# Fitting an antibody Fv to a helix-turn-helix regulator

The surface covered by the binder consisted of short helical stretches and adjoining loops on a helix-turn-helix transcriptional regulator from Mammaliicoccus. It mixed acidic and basic side chains with hydrophobic patches.

Target sequence: MEIYKYICYELRLIRKDKKLTLADVSNDVDISVPYLGTIERGDKKTTGLMVVLNLAKYYDVDFKDLVRNAELRMEIEKTLEE

Starting Fv: VH: QVQLVQSGAEVKKPGESVKVSCKASGYTFTGYSIHWVRQAPGQGLEWMGWIRAKINTKQYNEKFKGRVTITADKSTSTAYMELSSLRSEDTAVYYCARKDHGLAYWGQGTTVTVSS VL: DIQMTQSPSSLSASVGDRVTITCKASQNIHAILAWYQQKPGKAPKLLISSATTLQSGVPSRFSGSGSGTDFTLTISSLQPEDFATYFCQQSYFGPSTFGQGTKVEIK

Co-folded model of the target and the binder:
């Protein structure tokens, strides 16, 4: 669960870096704005993985790089909590 | 008024390529994706792919396996679809459409005929 | 790829009839389905998005229902201008796909 939420957060950061709103992405990938919000928060692990993979493709990001960046962020945040 | 105006009809031989243009007006071109859909004579609709010009993001139907190239020119508000290695079964009407919770706005269609 | 199967392939009906067209997805697409009307020689026209949302300017006799795998387009009282071919489209996953179409003809 922990790493999945970091993966979803990386997708949010990519969206913001590309200066896209939730509405922009929701329209392009044909999901509702509220549902995209729940995906970016990692609240839909069981049903959300297919959407996460589709978003990675939409942003033209290699899924392995997405996972690597998520792992790095998670390790940094664990260090800062100490 | 949102308009999508496509280039004119094309007659091609097998093995050639065709490039269809779709000029958008009446809205901010980078604000919406453009989809490409074709329809062979007497057949249903076939989705080919789409582009979001703002971030140059694209998706292709893998059925076409690298034969389709979708591009956009932000300065002219024009999307392009190029289909290479044409076959007789590529004879169809090719449409561009702007997505807005479904394909809400369509070009007039471009007839491409592939014959020897 | 997600397969979209429409039924019936064609139907004959009279003005005033209630017409029902079904679209089945080969896997769960939630509510990510659109309905289109197409008349000969013309581009398709969007009727309904997100399974149930009526497009602006589309008459209220058109309605959509369903979620998951089973979807229905209903025309409550068929009008002369409604004789056309109707398509469903999923955009949930993989290449977007259309149903084969349902032709609605005058009886």
């Amino acid at each position: 669960m922990e790493i999945y939420k970091y993966i979803c957060y990386e997708l949010r950061l990519i969206r913001k870096d590309k200066k896209l709103t939730l509405a922009d992405v929701s329209n392009d990938v044909d999901i509702s704005v509220p549902y995209l919000g729940t995906i970016e928060r990692g609240d839909k692990k069981t049903t959300g993985l297919m959407v996460v993979l589709n978003l990675a493709k939409y942003y033209d990001v290699d899924f392995k790089d997405l996972v690597r960046n998520a792992e790095l962020r998670m390790e940094i945040e664990k260090t800062l909590e100490e | 008024q949102v308009q999508l105006v496509q280039s004119g009809a094309e007659v091609k031989k097998p093995g050639e390529s065709v490039k269809v243009s779709c000029k958008a007006s009446g809205y901010t071109f980078t604000g919406y994706s453009i989809h490409w859909v074709r329809q062979a004579p007497g057949q249903g609709l076939e989705w080919m792919g789409w582009i979001r010009a703002k971030i140059n993001t694209k998706q292709y139907n893998e059925k076409f396996k690298g034969r389709v190239t979708i591009t956009a020119d932000k300065s002219t508000s024009t999307a392009y679809m190029e289909l290479s290695s044409l076959r007789s079964e590529d004879t169809a009407v090719y449409y561009c459409a702007r997505k807005d919770h479904g394909l809400a706005y369509w070009g007039q269609g471009t007839t491409v005929t592939v014959s020897s | 790829d997600i397969q979209m199967t429409q039924s019936p392939s064609s139907l004959s009906a009279s003005v005033g009839d209630r017409v029902t067209i079904t679209c089945k997805a080969s896997q769960n697409i939630h509510a990510i389905l659109a309905w289109y009307q197409q008349k000969p020689g013309k581009a398709p026209k969007l009727l309904i998005s997100s399974a149930t949302t009526l497009q602006s300017g589309v008459p209220s006799r058109f309605s959509g229902s369903g979620s998951g795998t089973d979807f229905t387009l209903t025309i409550s009282s068929l009008q002369p201008e409604d004789f056309a071919t109707y398509f469903c489209q999923q955009s949930y996953f993989g290449p977007s796909t259309f149903g084969q179409g349902t032709k609605v003809e005058i009886k």

Target and binder were modeled together, so every structure and binding outcome here is a prediction rather than a measurement. The prefixes H: and L: mark the binder's heavy and light chains, each numbered sequentially, and unprefixed residues belong to the target. Each trial altered the current lead, initially the starting Fv, and was compared with it.

## Trial 1: H:R52→S + H:T57→V + L:F93→R

In CDR-H2, H:R52 formed salt bridges with D24 and D28, while H:T57 lay against Y58 and hydrogen-bonded to its backbone. L:F93, in CDR-L3, rested on M50. The variant scored below the lead and had no reliable binding pose. Removing a positive charge from between two aspartates was a plausible cause, although the substitutions were not separated.

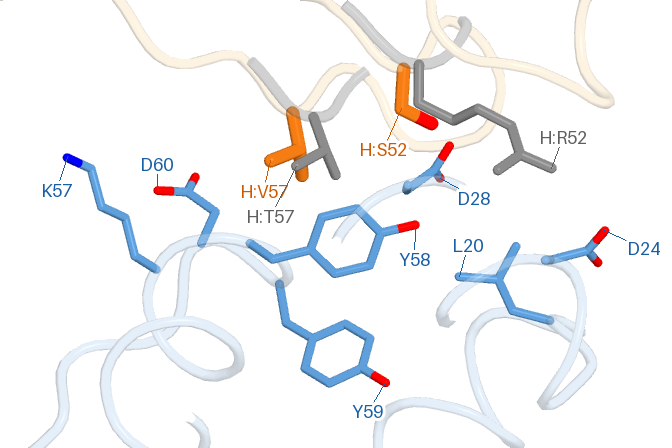
H:R52→S and H:T57→V overlaid on the earlier pose near D24, D28 and Y58, with old side chains gray, new ones orange and target residues blue. Only one of the repeated predictions is pictured each time, with dashes for its possible hydrogen bonds; some don't hold up in repeat predictions, and the text doesn't count them.

## Trial 2: H:K99→N

H:K99, in CDR-H3, made hydrogen bonds with N27 through both its backbone and its side chain. The substitution ranked worse, leaving the Fv's placement uncertain. Asparagine, shorter and uncharged, probably could not replace lysine's reach into this acidic neighborhood.

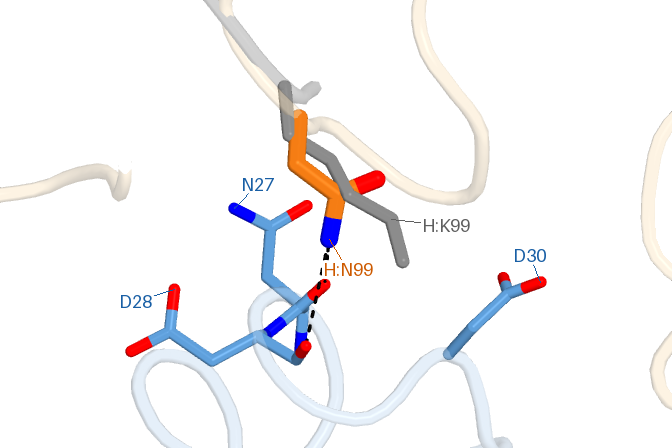
H:K99→N beside N27, D28 and D30.

## Trial 3: H:G31→S + H:S33→A + L:A31→S

In CDR-H1, H:G31 grazed D24 and H:S33 hydrogen-bonded to D28. L:A31 had no lasting contact. The variant ranked about level with the lead and was not kept. H:A33 only brushed D28 and neither new serine engaged the target, suggesting that the lost hydrogen bond was dispensable.

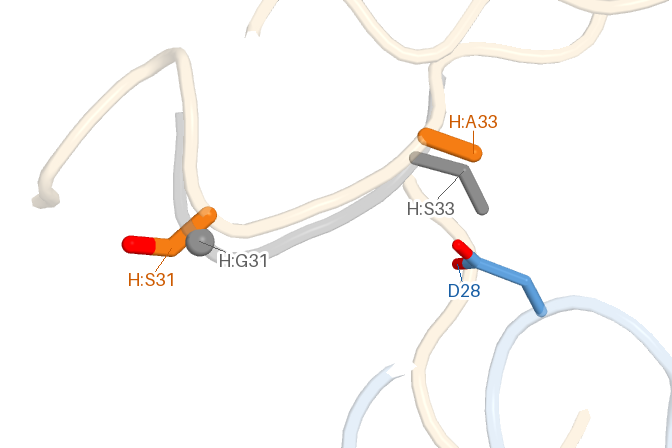
H:S33→A and H:G31→S with D28.

## Trial 4: H:R52→K + H:K99→I + L:I32→L

H:R52 paired with D24 and D28, H:K99 bonded to N27, and L:I32 of CDR-L1 leaned on D30. This combination was inferior by the score, and no dependable pose emerged. Lysine retains arginine's charge but lacks its broad hydrogen-bonding group, and isoleucine has no polar tip at all. Either loss might have mattered.

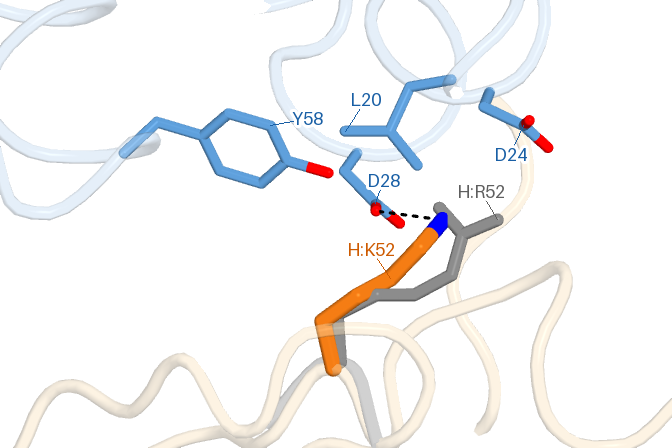
H:R52→K among L20, D24, D28 and Y58.

## Trial 5: L:S91→N

L:S91, in CDR-L3, scarcely reached D30. The variant scored above the lead and replaced it. L:N91 hydrogen-bonded to D30, probably because its longer amide side chain brought a donor within range. This apparently outweighed the loss of packing between H:R52 and D28 and between H:T57 and Y58.

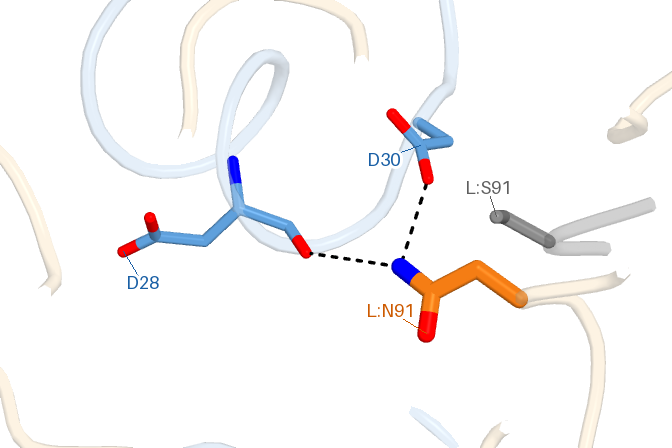
L:S91→N beside D28 and D30.

## Trial 6: H:W50→L + H:R52→N + H:Q59→Y

Within CDR-H2, H:W50 packed against Y58, H:R52 paired with both aspartates, and H:Q59 grazed target K57. The variant ranked worse and could not be placed with confidence. Losing a broad aromatic face and a charge together may have undermined this loop's fit.

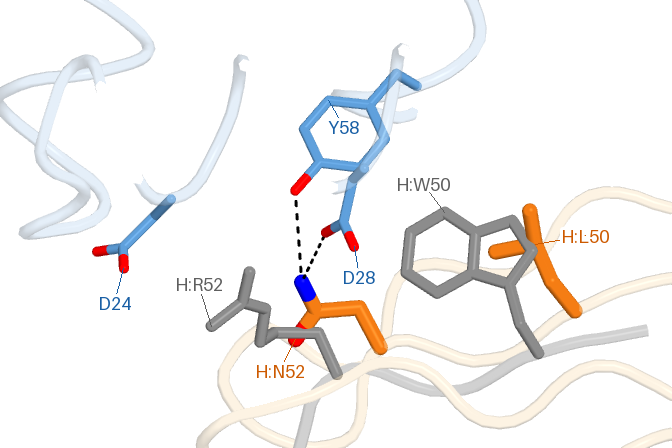
H:R52→N and H:W50→L near D24, D28 and Y58.

## Trial 7: H:S33→A + H:K99→N + L:N91→S

H:S33 hydrogen-bonded to D28 and L:N91 to D30. In the current lead, H:K99 also formed a salt bridge with D30 alongside its bonds to N27. The score fell far below the lead's, with no reliable pose. Both polar partners of D30 had been replaced, and each of those changes was unfavorable in an earlier single-residue comparison.

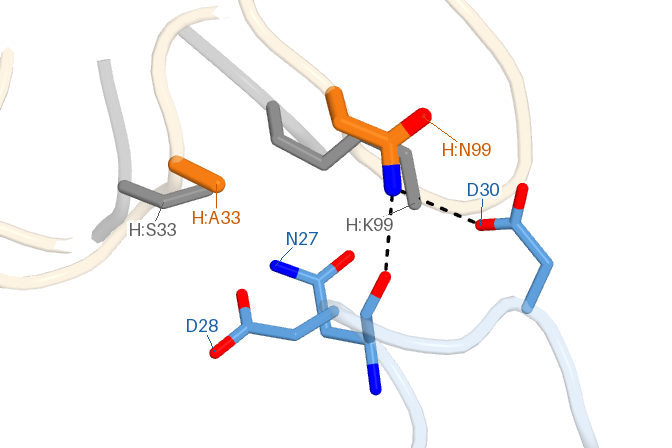
H:K99→N and H:S33→A near N27, D28 and D30.

## Trial 8: H:Q59→T

H:Q59 made only glancing contact with target K57. Threonine left the ranking essentially unchanged, and the lead stayed. It touched K57 just as lightly, while H:K54 lost packing against K19. Neither contact seemed to contribute much.

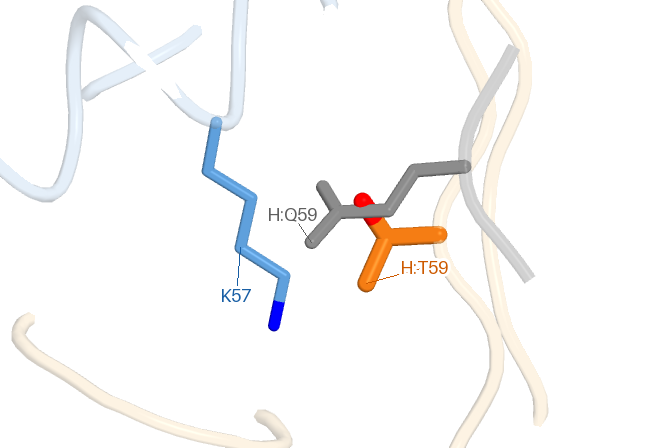
H:Q59→T beside target K57.

## Trial 9: L:I32→K

L:I32 rested against D30. By the score, lysine was inferior. It hydrogen-bonded to the backbone of D30 but formed no salt bridge. Across the interface, H:R52 and H:K54 gained packing on D24, D28 and L20, while the H:S33 bond to D28 and the H:K54 contact with K19 disappeared. These mixed changes gave no clear explanation.

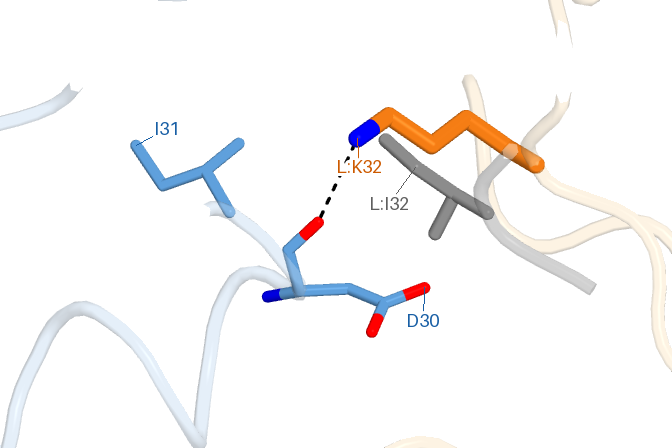
L:I32→K beside D30 and I31.

## Trial 10: H:S33→A + H:T57→K + L:F93→W

H:S33 bonded to D28, H:T57 by now barely met Y58, and L:F93 covered M50 and N54. The variant ranked better and became the current lead with all three substitutions.

H:K57 lay along Y58 and formed a salt bridge with D60, and the larger ring of L:W93 added L53 to its contacts. H:A33 merely grazed D28. Elsewhere, H:K54 gained a salt bridge with D24, though packing on K18 and K19 was lost. The new charge pairs and wider aromatic coverage probably helped, but their shares were unresolved.

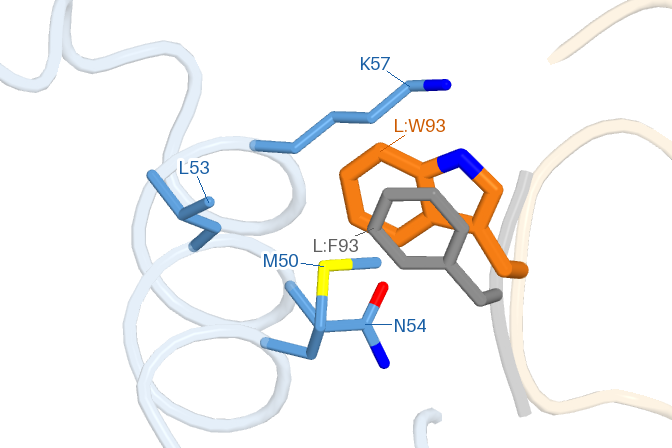
L:F93→W against M50, L53, N54 and target K57.

## Trial 11: H:G31→S + H:Y32→N + L:I32→S

H:G31 and H:Y32 lightly touched D24 and N27, respectively, and L:I32 packed on D30. The result scored below the lead. The heavy-chain contacts stayed marginal, L:S32 traded packing for a hydrogen bond to the D30 backbone, and H:K57 lost its packing on D60. As in trial 9, a backbone bond may have been poor compensation for covering D30.

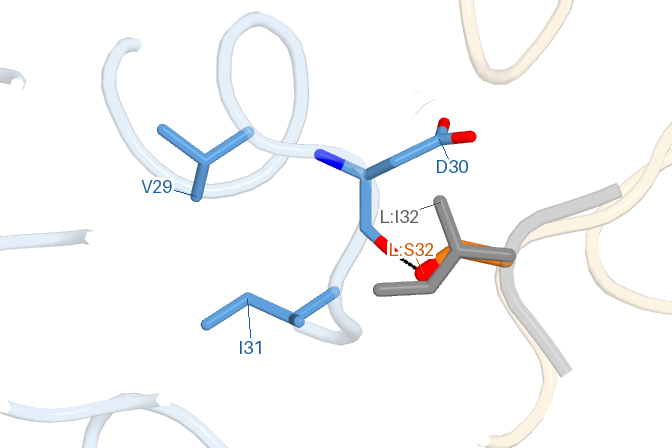
L:I32→S near V29, D30 and I31.

## Trial 12: H:K57→T + L:N91→S + L:W93→F

H:K57 paired with D60, L:N91 bonded to D30, and L:W93 spanned M50, L53 and N54. Restoring the starting residues ranked far worse. H:T57 bonded to the Y58 backbone, but the D60 salt bridge, the D30 hydrogen bond and the L53 contact all vanished. The longer side chains appeared valuable as a group.

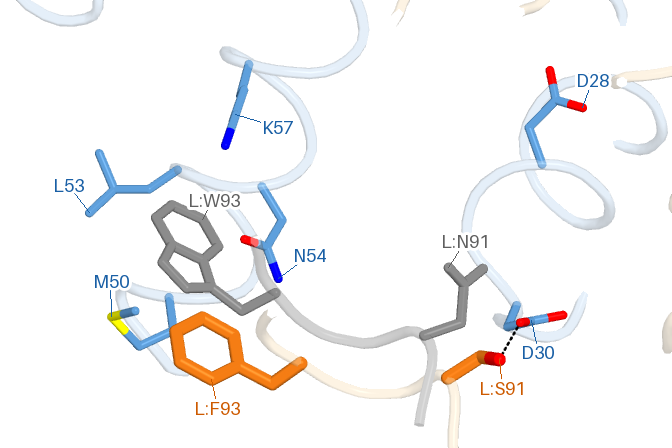
L:W93→F and L:N91→S near D30, M50, L53 and N54.

## Trial 13: H:W50→F + H:K99→E + L:G94→S

H:W50 packed on D28 and Y58, H:K99 engaged N27 and D30, and L:G94 brushed target K57. The variant was far inferior by the score and lacked a trustworthy pose. Repulsion between glutamate and the nearby aspartates was a likely contributor, though the smaller ring and the lost glycine could also have mattered.

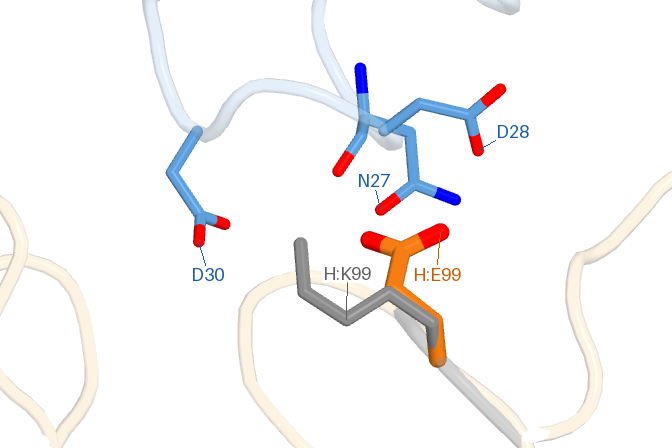
H:K99→E overlaid on the earlier pose beside N27, D28 and D30.

## Trial 14: H:K54→H + L:I32→K + L:Y92→H

H:K54, in CDR-H2, bonded to the K19 backbone and paired with D24. L:I32 packed on D30, and the backbone of L:Y92 bonded to N54. This variant scored far above the current lead, and all three substitutions were carried forward.

H:H54 settled against L20, L:K32 packed on D30 while bonding to the V29 backbone, and L:H92 had no persistent contact. L:W93 shifted from M50 toward V29, and L:N91 and H:R52 gained packing on D30 and D28, respectively, although H:R52 lost its salt bridge with D24. Closer packing around residues D28 to D30 may explain the gain. Since L:I32→K alone had ranked worse in an earlier lead, its effect seemed to depend on context.

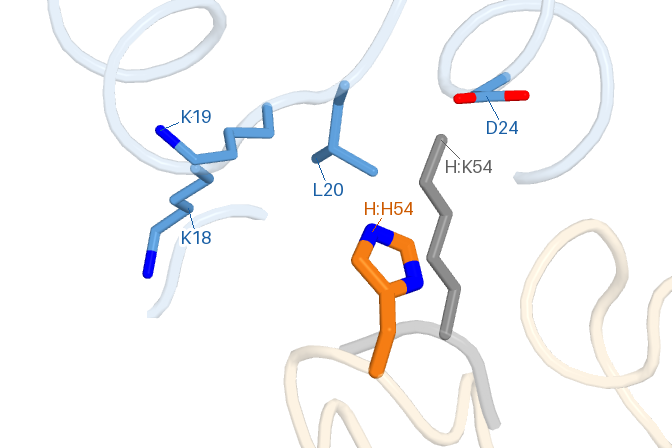
H:K54→H among K18, K19, L20 and D24.

## Trial 15: H:I55→V + L:K32→M + L:W93→H

H:I55 packed on L20, L:K32 engaged V29 and D30, and L:W93 lay over V29, N54 and L55. The combination ranked far worse, with no convincing pose. Two substitutions shrank hydrophobic surfaces and the third removed a charged hydrogen-bond donor, any of which could have loosened the fit.

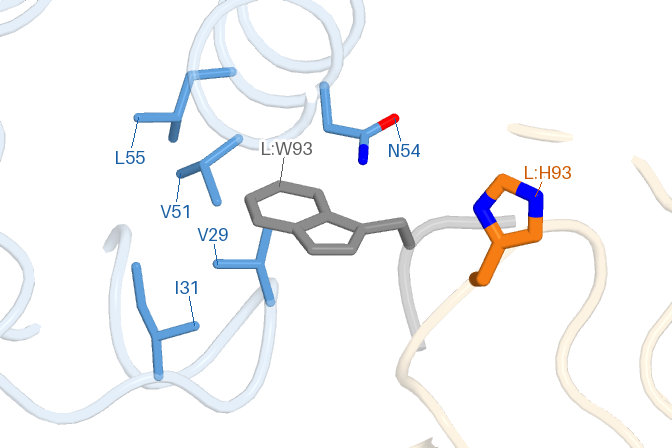
L:W93→H overlaid on the earlier pose near V29, N54 and L55.

## Trial 16: H:G31→S + H:K58→S + L:H30→F

H:G31 grazed D24, while H:K58 and L:H30 had no sustained contact. The variant scored far below the lead. The new residues added no contacts, but L:W93 slid back from V29 to M50, and H:W50 and H:R52 lost packing on D28, even as H:R52 regained its D24 salt bridge. This partly reversed the rearrangement of trial 14, perhaps through altered loop shapes; direct contacts did not explain it.

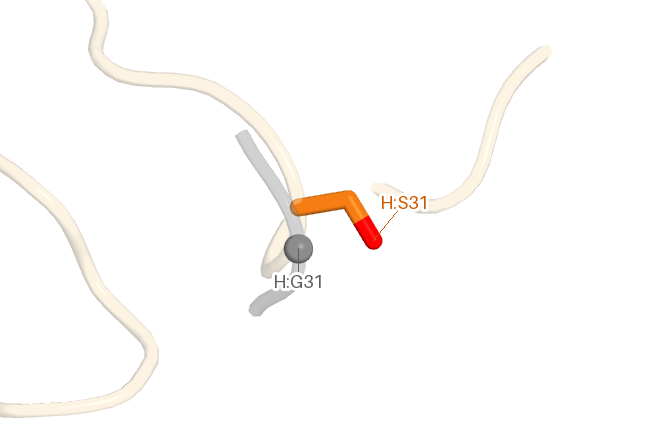
H:G31→S, with no target residue close enough to be drawn.

## Trial 17: H:K99→N

H:K99 still hydrogen-bonded to N27 and paired with D30. In this lead, asparagine was far inferior by the score and gave no settled pose. As a lone substitution, it pointed to lysine's length, charge or both as important.

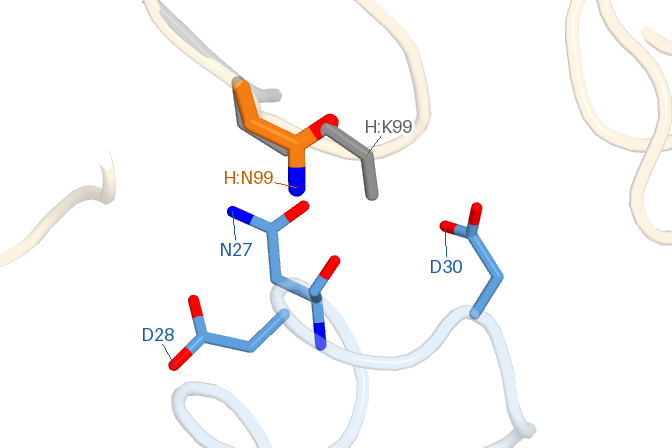
H:K99→N overlaid on the earlier pose near N27, D28 and D30.

## Trial 18: H:K58→S + H:K99→N + L:H30→F

Of these residues, only H:K99 steadily contacted the target, at N27 and D30. The variant ranked far worse and again had no reliable pose. Losing that lysine could have sufficed, as trial 17 showed, and the other substitutions did not rescue it.

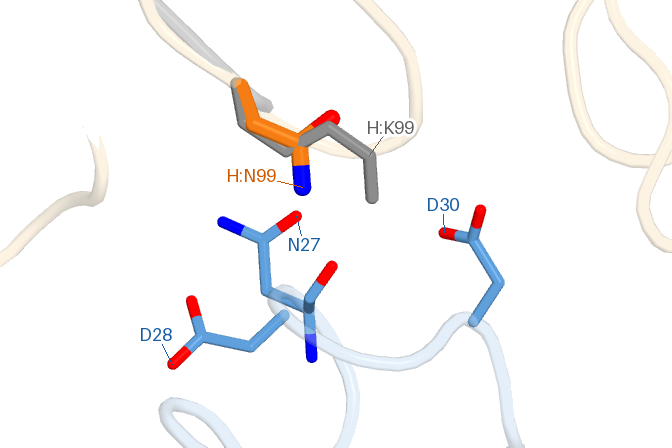
H:K99→N superimposed on the earlier pose with N27, D28 and D30.

## What the target wants from a binder

The best design came from trial 14 and carried H:S33→A + H:K54→H + H:T57→K + L:I32→K + L:S91→N + L:Y92→H + L:F93→W. It ranked far better than the start, with a moderately confident predicted interface.

Final Fv: VH: QVQLVQSGAEVKKPGESVKVSCKASGYTFTGYAIHWVRQAPGQGLEWMGWIRAHINKKQYNEKFKGRVTITADKSTSTAYMELSSLRSEDTAVYYCARKDHGLAYWGQGTTVTVSS VL: DIQMTQSPSSLSASVGDRVTITCKASQNIHAKLAWYQQKPGKAPKLLISSATTLQSGVPSRFSGSGSGTDFTLTISSLQPEDFATYFCQQNHWGPSTFGQGTKVEIK

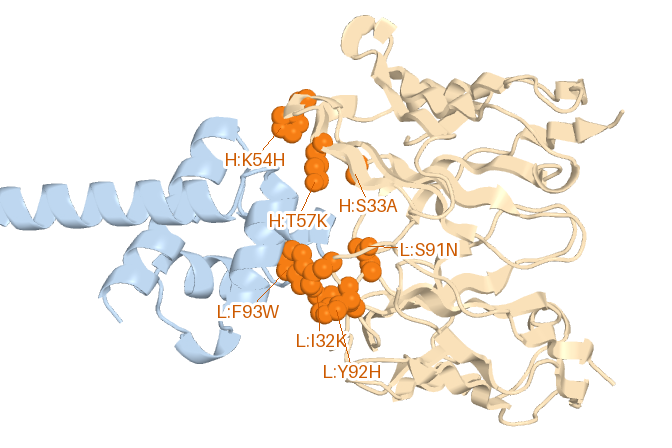
The whole final complex, with the target pale blue, the binder pale orange and side chains that differ from the start as orange spheres.

The predictions favored long positive side chains and hydrogen-bond donors around the stretch from N27 to D30. H:K99 at N27 and D30, and L:N91 at D30, had the clearest support from single substitutions. H:R52 at D28, H:K57 at D60 and the backbone bond from H:H101 to N27 extended this polar network, though none was tested alone.

The modeled interface also favored large aromatic faces, with H:W50 against D28 and Y58 and L:W93 over V29, N54 and L55. H:H54 and H:I55 covered L20. L:K32 was favored only in combination, when it both packed on D30 and bonded to the V29 backbone.

The predictions argued against neutral or acidic replacements for H:K99, and against combinations that replaced H:R52 or shrank either tryptophan. They also cautioned against treating noncontacting loop residues as free to change, or accepting a new hydrogen bond at the expense of packing on D30.